Designing a minibinder against a Mogibacterium GTP pyrophosphokinase

An arginine sits near the end of a short helical stretch of the GTP pyrophosphokinase from Mogibacterium, next to an isoleucine and an aspartate. Arginine offers a partner two kinds of chemistry: a charged tip that donates hydrogen bonds, and a long stem against which nonpolar groups can rest.

Target sequence: MDQIQLAQQICQEAHYEQLDKAGKPYYLHPFAVADMCETEEEKVVAYLHDVLEDGEYDEVYLRMCGFSDKVVEAVKALTKDLDEDYMQYIDKISLNKLATSVKLADLSHNMDIRRIEHPDAEDYARVEKYRAAMKRLLQGNAN

Starting binder, 66 residues long: SLADLPSGDLRRKGESLAEYIERLMRAFDRAVSVRDKVLAKAGEDTPENMARATREALEVFEFYAQ

Here is the predicted structure of the unmutated complex.
């Protein structure tokens, strides 16, 4: 099984029956993010980027599946630790090129307010946070 | 209408991710500017004024993001 197919399978298993805010299958989000990415490594990381969040899957499992250290470290960087400050989480991501590329795709997907049927003030505030994160990541990479 | 847009990748043909990000960020900045102007003119942040401001901001976002 190639790495893309394996990452897709794990994504769907990890998010089985999970729904997003709009009641749609949650795995559609990492699939959309992967579609925005260009390289195989980026797509694999995109499929897996929320897999470690719930604690049901861990990095040992991903390494046993055959994902490289580079891929696993990027997925770890994209996983927000409990009680981690959001901008500290963004700064952690900025130290990893592969994770940064995937996070920019993730943020661009999440920040597109056209995807929200009836956006309210809370949605705008969340997108403002995403814009700040994107700006931080783009400035960090310029160094 | 905006509510009818598909949930897929909304980048234009040939548009890079970086170009798409710039387009979205610019569209959002313009939308927020409109929201703030609507609220400033209204003088109060009542639920009705907020609803109008966010609705007008969404129209601006849609225009500049397409």
């Amino acid at each position: 099984m190639d790495q893309i197919q394996l990452a897709q399978q794990i994504c769907q298993e990890a998010h089985y029956e999970q729904l997003d805010k709009a009641g749609k299958p949650y795995y559609l989000h990492p699939f959309a993010v992967a579609d925005m990415c260009e390289t195989e490594e980026e797509k694999v990381v995109a499929y897996l980027h929320d897999v470690l969040e719930d604690g049901e899957y861990d990095e040992v499992y991903l390494r046993m599946c055959g994902f490289s250290d580079k891929v696993v470290e990027a997925v770890k960087a994209l996983t927000k630790d409990l009680d981690e400050d959001y901008m500290q989480y963004i700064d952690k991501i900025s130290l990893n090129k592969l994770a940064t590329s995937v996070k920019l795709a993730d943020l661009s997907h999440n920040m597109d307010i056209r995807r929200i049927e009836h956006p309210d003030a809370e949605d705008y505030a969340r997108v403002e946070k995403y814009r700040a994160a994107m700006k931080r990541l783009l400035q960090g990479n310029a160094n | 209408s905006l509510a009818d847009l598909p949930s897929g990748d909304l980048r234009r043909k040939g548009e890079s991710l970086a170009e798409y990000i710039e387009r979205l960020m610019r569209a959002f900045d313009r939308a927020v500017s409109v929201r703030d102007k609507v609220l400033a003119k209204a003088g109060e942040d009542t639920p009705e004024n907020m609803a109008r401001a966010t609705r007008e901001a969404l129209e601006v976002f849609e225009f500049y993001a397409q």

The arginine is the target's R114, and the binder meets the surface around it with two helices and an N-terminal loop. All structures and binding verdicts here come from computation, not measurement. Each design is made from the best one so far, called the reference, and compared with it. Substitutions are always in the binder.

The first design is R11W+A57T+F61K. In the starting binder, loop residue R11 rests on the target's M36, while in the second helix A57 meets the target's Y124 and F61 lies against its I113 and R114. The design is predicted to bind far worse. No reliable binding arrangement emerges, so the damage cannot be assigned to any one substitution.

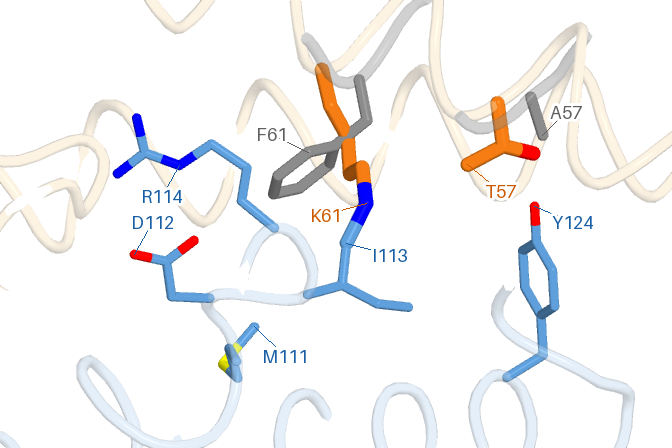
F61K and A57T near target residues M111 to R114 and Y124, with old side chains in gray, new ones in orange and the target's residues in blue. Throughout, dashed lines are the polar contacts of just the one model drawn; only those that persist from model to model count as bonds in the text.

D9N replaces a loop aspartate that only grazes the target's D35. Predicted binding is about the same, and the starting binder remains the reference. The asparagine finds no lasting contact, which suggests that removing this negative charge is worth little by itself.

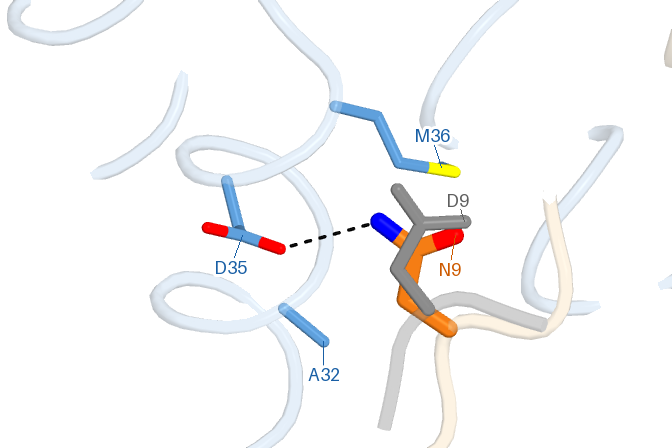
D9N beside the target's A32, D35 and M36.

L10G removes the next side chain along the loop, a leucine that brushes the target's D112 and R114. This design is predicted to bind better and becomes the reference. The glycine makes only marginal contact with the target's R114, so the contacts do not explain the gain. Its backbone freedom may let the loop settle more comfortably.

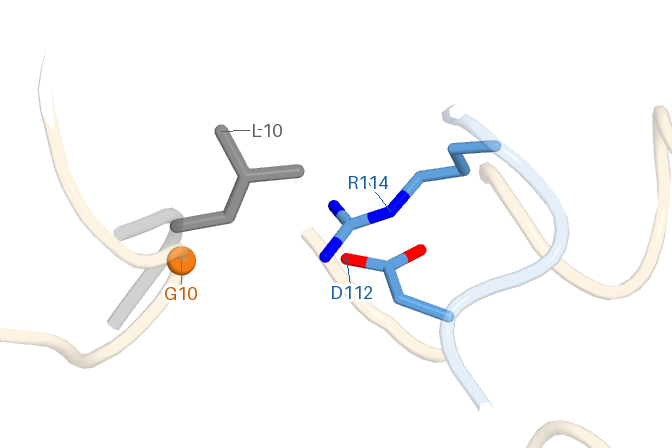
L10G with the target's D112 and R114.

T54D alters the second helix, where the threonine lies against the target's D120 and Y124 and hydrogen bonds to the backbone of its P119. The result is expected to be a stronger binder, and T54D is carried forward. The aspartate keeps the packing but bonds to the backbone of the target's A121 instead. That residue begins a helix, where free amide groups welcome a negative charge, which may explain the gain. Meanwhile, the binder's R35 trades its salt bridge with the target's E128 for contact with Y124.

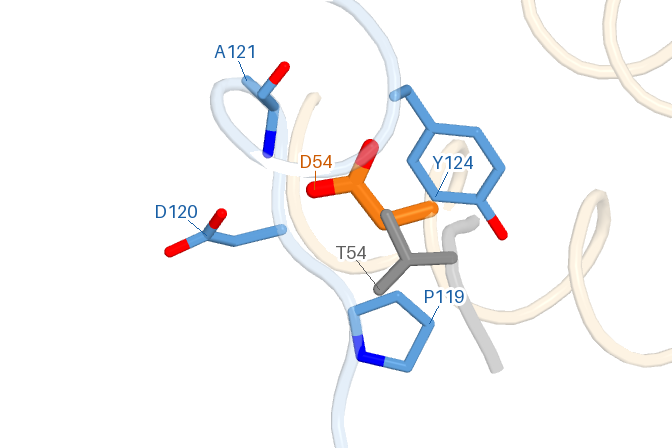
T54D among the target's P119, D120, A121 and Y124.

Next comes D9H+R11Q+E22L. The binder's D9 and R11 both touch the target's M36, with D9 also near the like charge of the target's D35, while E22 in the first helix has no regular partner. The combination is predicted to bind better and becomes the reference. H9 rests against the target's A32, D35 and M36 and hydrogen bonds to D35, Q11 keeps the methionine contact, and L22 stays unengaged. Replacing repulsion with a hydrogen bond is a plausible reason, and fits the lack of benefit from merely neutralizing position 9, but the histidine's contribution is not isolated.

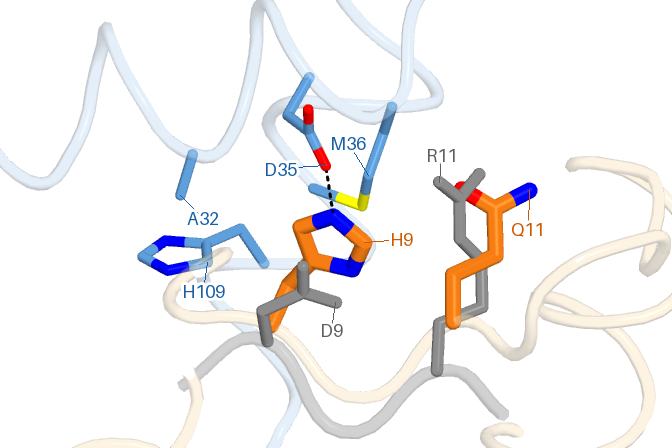
D9H and R11Q facing the target's A32, D35, M36 and H109.

F61N puts a small amide in place of the ring that now lies across the target's D112, I113 and R114. A far weaker binder is expected, and the design cannot be placed on the target with confidence. The ring probably supplies a broad nonpolar surface for the isoleucine and the arginine stem, which asparagine cannot match.

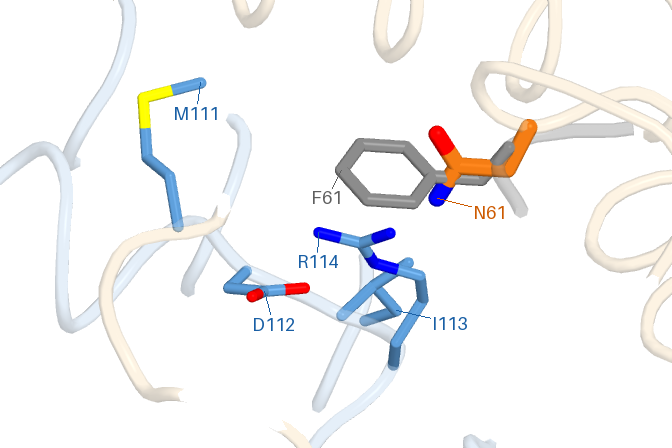
F61N with the target's M111, D112, I113 and R114.

F61T exchanges the same ring, on the same patch, for a short, branched side chain bearing a hydroxyl. It too is predicted to bind far worse, with no dependable model of the complex. Threonine appears too small and polar to stand in, and F61 stays.

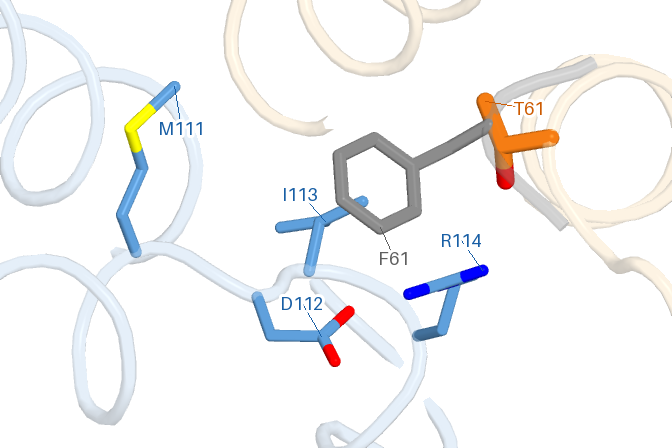
F61T beside the target's stretch from M111 to R114.

Back in the loop, S7G removes a serine that lightly touches the target's A32 and D35. Predicted binding hardly changes, and the reference stands. The glycine skims the target's L28 and A32, and the binder's L2 loses contact with the target's D112. Neither the serine nor that contact seems to contribute much.

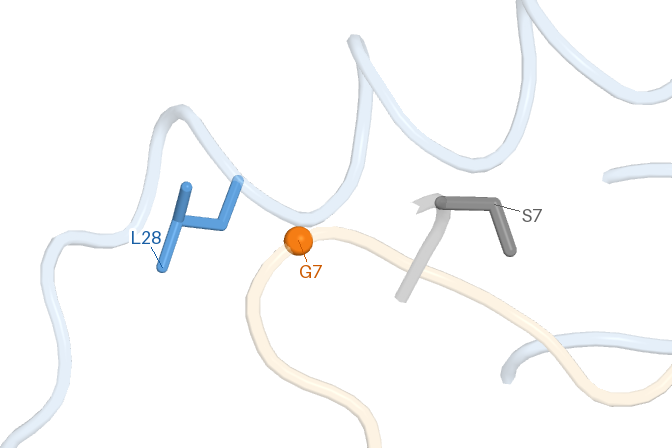
S7G near the target's L28, with the old binder laid onto the new pose.

A65G takes away a methyl group that rests on the target's R114 from the end of the second helix. The design is predicted to bind worse. A backbone hydrogen bond to that arginine replaces the packing, and the binder's F28 gains contact with the target's Y124. The lost methyl contact, or glycine's tendency to loosen a helix, may outweigh both.

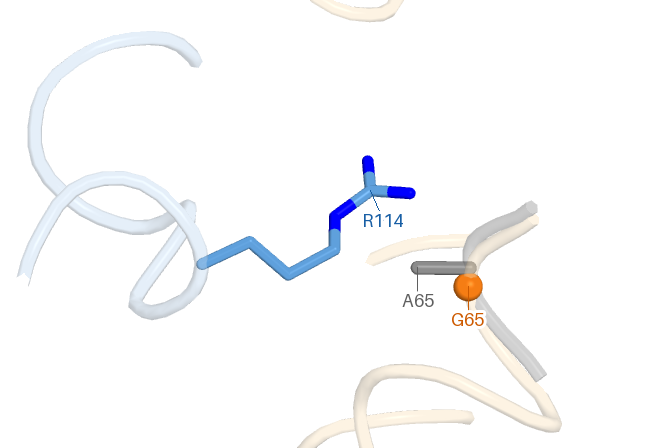
A65G next to the target's R114.

F28D changes a first-helix phenylalanine that sits among the target's M111, V127, E128 and R131. This is expected to be a far weaker binder, and it yields no trustworthy pose. The likely reason is that aspartate gives up the ring's packing while bringing a negative charge close to nonpolar side chains and a glutamate.

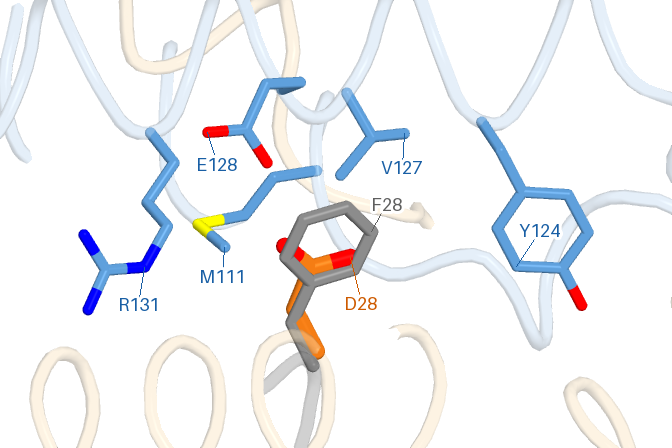
F28D laid onto the earlier design's pose, among the target's M111, Y124, V127, E128 and R131.

I21A+S33A+L58F involves both helices. I21 touches the target's L104 and M134, S33 has no consistent contact, and L58 lies on the target's I113 and P119. Predicted binding is about level with the reference, so none is kept. A21 retains only the methionine contact, F58 extends its reach to the target's R114, and the binder's M25 picks up the target's K135. The substitutions could each be neutral, or their effects could cancel.

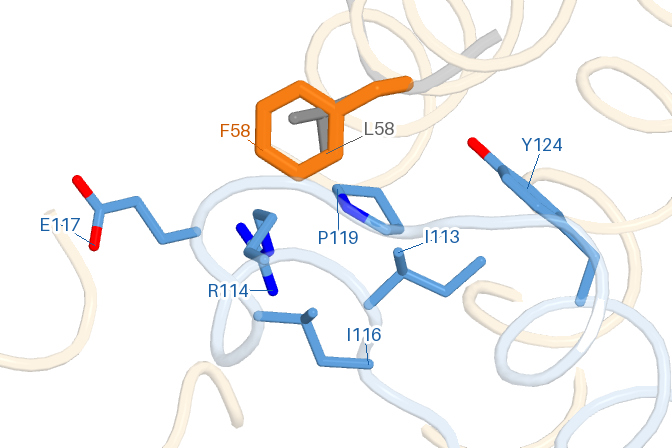
L58F in the combined design, with the target's I113, R114, P119 and Y124.

L58F alone enlarges the side chain lying on the target's I113 and P119. Again the design is predicted to bind about as well as the reference, which keeps its leucine. The ring adds the same contact with the target's R114, so extra contact need not bring a benefit. The comparison also suggests that I21A and S33A together cost little.

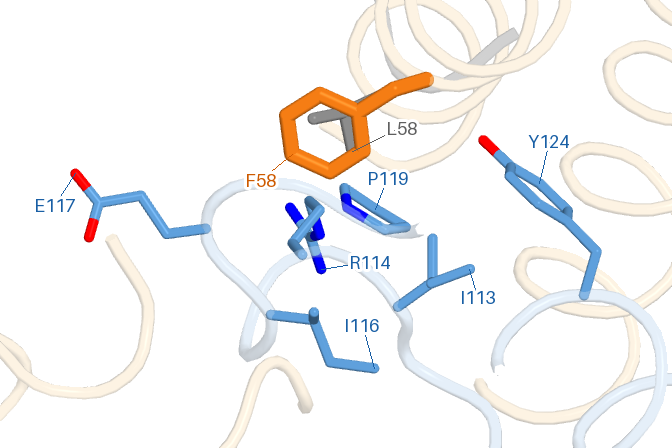
L58F alone, with the target's I113, R114, I116, E117, P119 and Y124.

In Q11S+Y20W+F61D, the outgoing glutamine touches the target's M36, the tyrosine touches its M36 and S108 and hydrogen bonds to its D112, and the phenylalanine covers its D112 to R114. The design is predicted to bind far worse, leaving no reliable contacts to inspect. F61D is the natural suspect, given the other polar replacements there, but Q11S and Y20W cannot be judged separately.

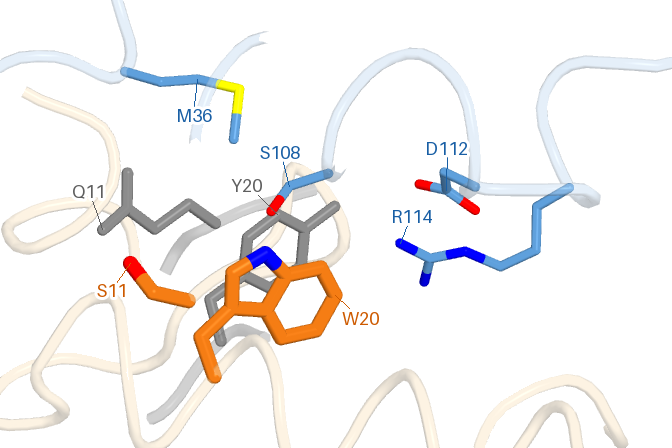
Y20W and Q11S near the target's M36, S108, D112 and R114.

S7G+Q11R+I21A changes the serine grazing the target's A32 and D35, the glutamine on its M36 and the isoleucine on its L104 and M134. Expected binding is essentially unchanged, and so is the reference. R11 forms a salt bridge with the target's E38, while A21 again keeps only the methionine contact. Along the first helix, L22, M25 and D29 gain packing toward the target's R131 to L138, while some packing on its M111 and D112 is lost. These shifts may balance out.

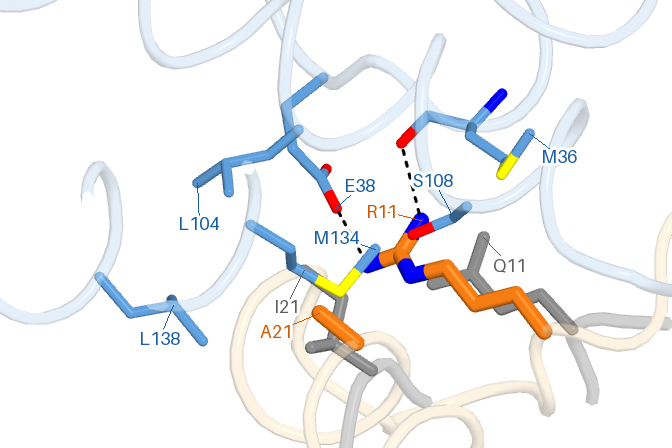
I21A and Q11R with the target's M36, E38, L104 and M134.

S7G+I21A+E62K joins the same serine and isoleucine substitutions to a charge reversal at E62, which rests on the target's R114. This design is predicted to bind better and becomes the reference. K62 still lies against the arginine, and G7 and A21 make only glancing contacts. The binder's L22, M25 and D29 gain packing on the target's L138, K135 and R131, respectively. Its R23 is no longer near the like charge of the target's R114, though Y20 loses its hydrogen bond to the target's D112.

The contrast with the previous design points toward E62K, but the two also differ at position 11, and E62K is not tested alone. Simple charge pairing would favor glutamate beside arginine, so a small resettling of the whole interface seems a likelier explanation.

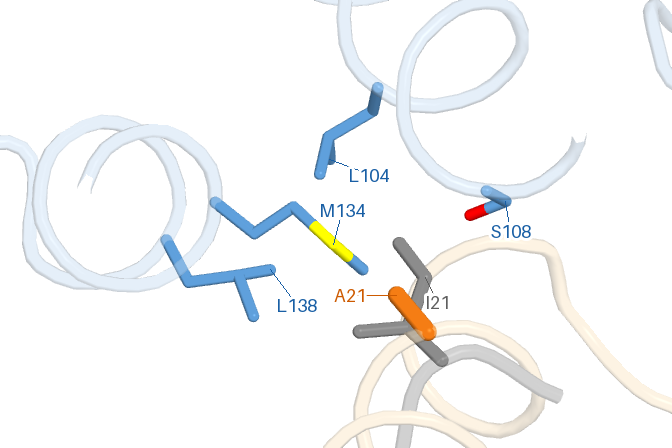
I21A among the target's L104, S108, M134 and L138.

F61V places a smaller nonpolar side chain where the ring covers the target's D112, I113 and R114. The design is expected to be a weaker binder, although the loss is less severe than with asparagine or threonine. Valine still reaches the target's I113 and R114, but not D112. Since valine and threonine have similar shapes, nonpolar character probably matters along with size, with the caveat that they are tested on different references.

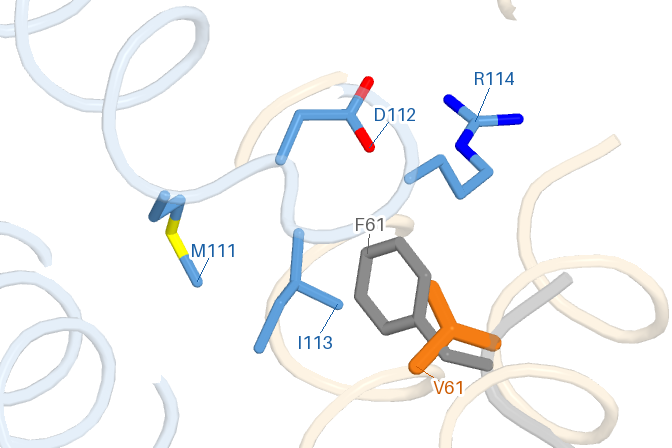
F61V against the target's M111, D112, I113 and R114.

A65Y swaps the methyl group on the target's R114 for a large aromatic side chain. It is predicted to bind worse. The tyrosine both touches and hydrogen bonds to the arginine, but among other shifts the binder's L2 loses that arginine and its L22 loses the target's L138. The added bulk may disturb how the binder sits. With glycine also unfavorable, alanine seems a good size here.

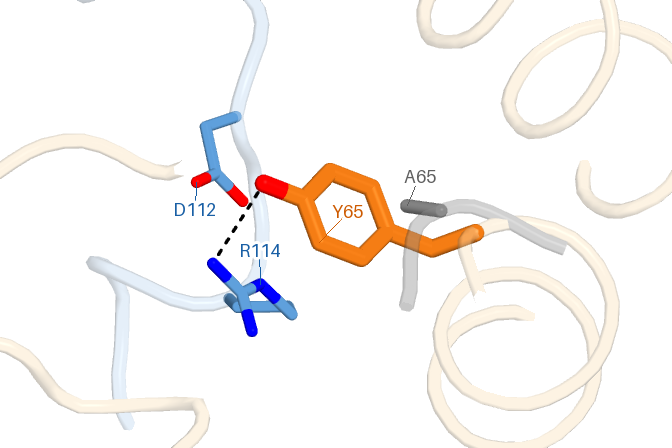
A65Y beside the target's D112 and R114.

L22I moves the branch point of the side chain that now rests on the target's L138. There is no appreciable change in predicted binding, and the leucine stays. Isoleucine only brushes that partner, suggesting that the contact is a minor one.

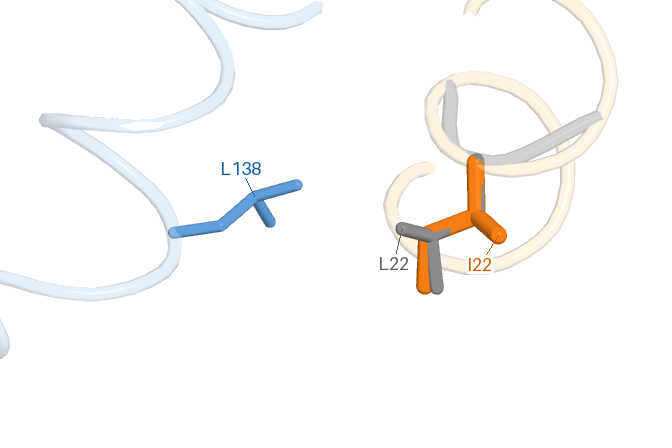
L22I near the target's L138.

The best design overall is therefore the one that adds S7G+I21A+E62K to L10G, T54D and D9H+R11Q+E22L. It is predicted to bind far better than the starting binder, and its interface is modelled with confidence.

Final sequence: SLADLPGGHGQRKGESLAEYALRLMRAFDRAVSVRDKVLAKAGEDTPENMARADREALEVFKFYAQ

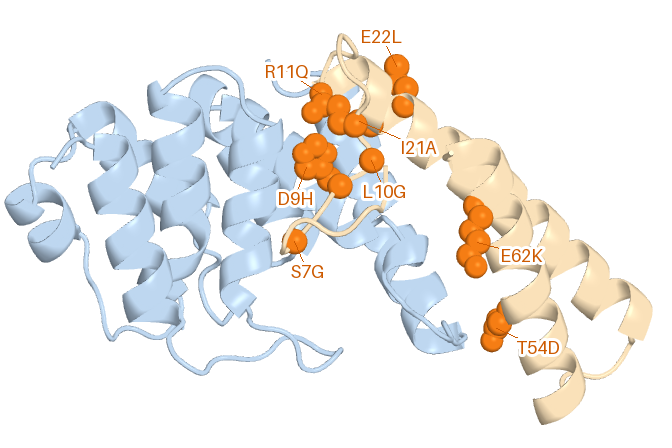
The whole final complex, with the target in pale blue, the binder in pale orange and the side chains that differ from the start as orange spheres.

Against this target, the predictions favor two aromatic anchors: the binder's F28 among the target's M111, Y124, V127, E128 and R131, and its F61 across the target's D112, I113 and R114. Beside that arginine, they prefer alanine at binder position 65 and accept leucine or phenylalanine at 58. The binder's L17, Y20, L24 and M25 add packing, and its D29 pairs with the target's R131, though none of these is tested alone.

Around this core, the predictions favor glycine at binder position 10 and aspartate at 54, near the start of a target helix. Histidine at 9, facing the target's D35, and lysine at 62 are supported only within their combinations, while positions 7, 11, 21 and 22 allow some variation. The changes to avoid for predicted binding are aspartate at 28, a smaller side chain at 61, especially a polar one, and either glycine or bulky tyrosine at 65.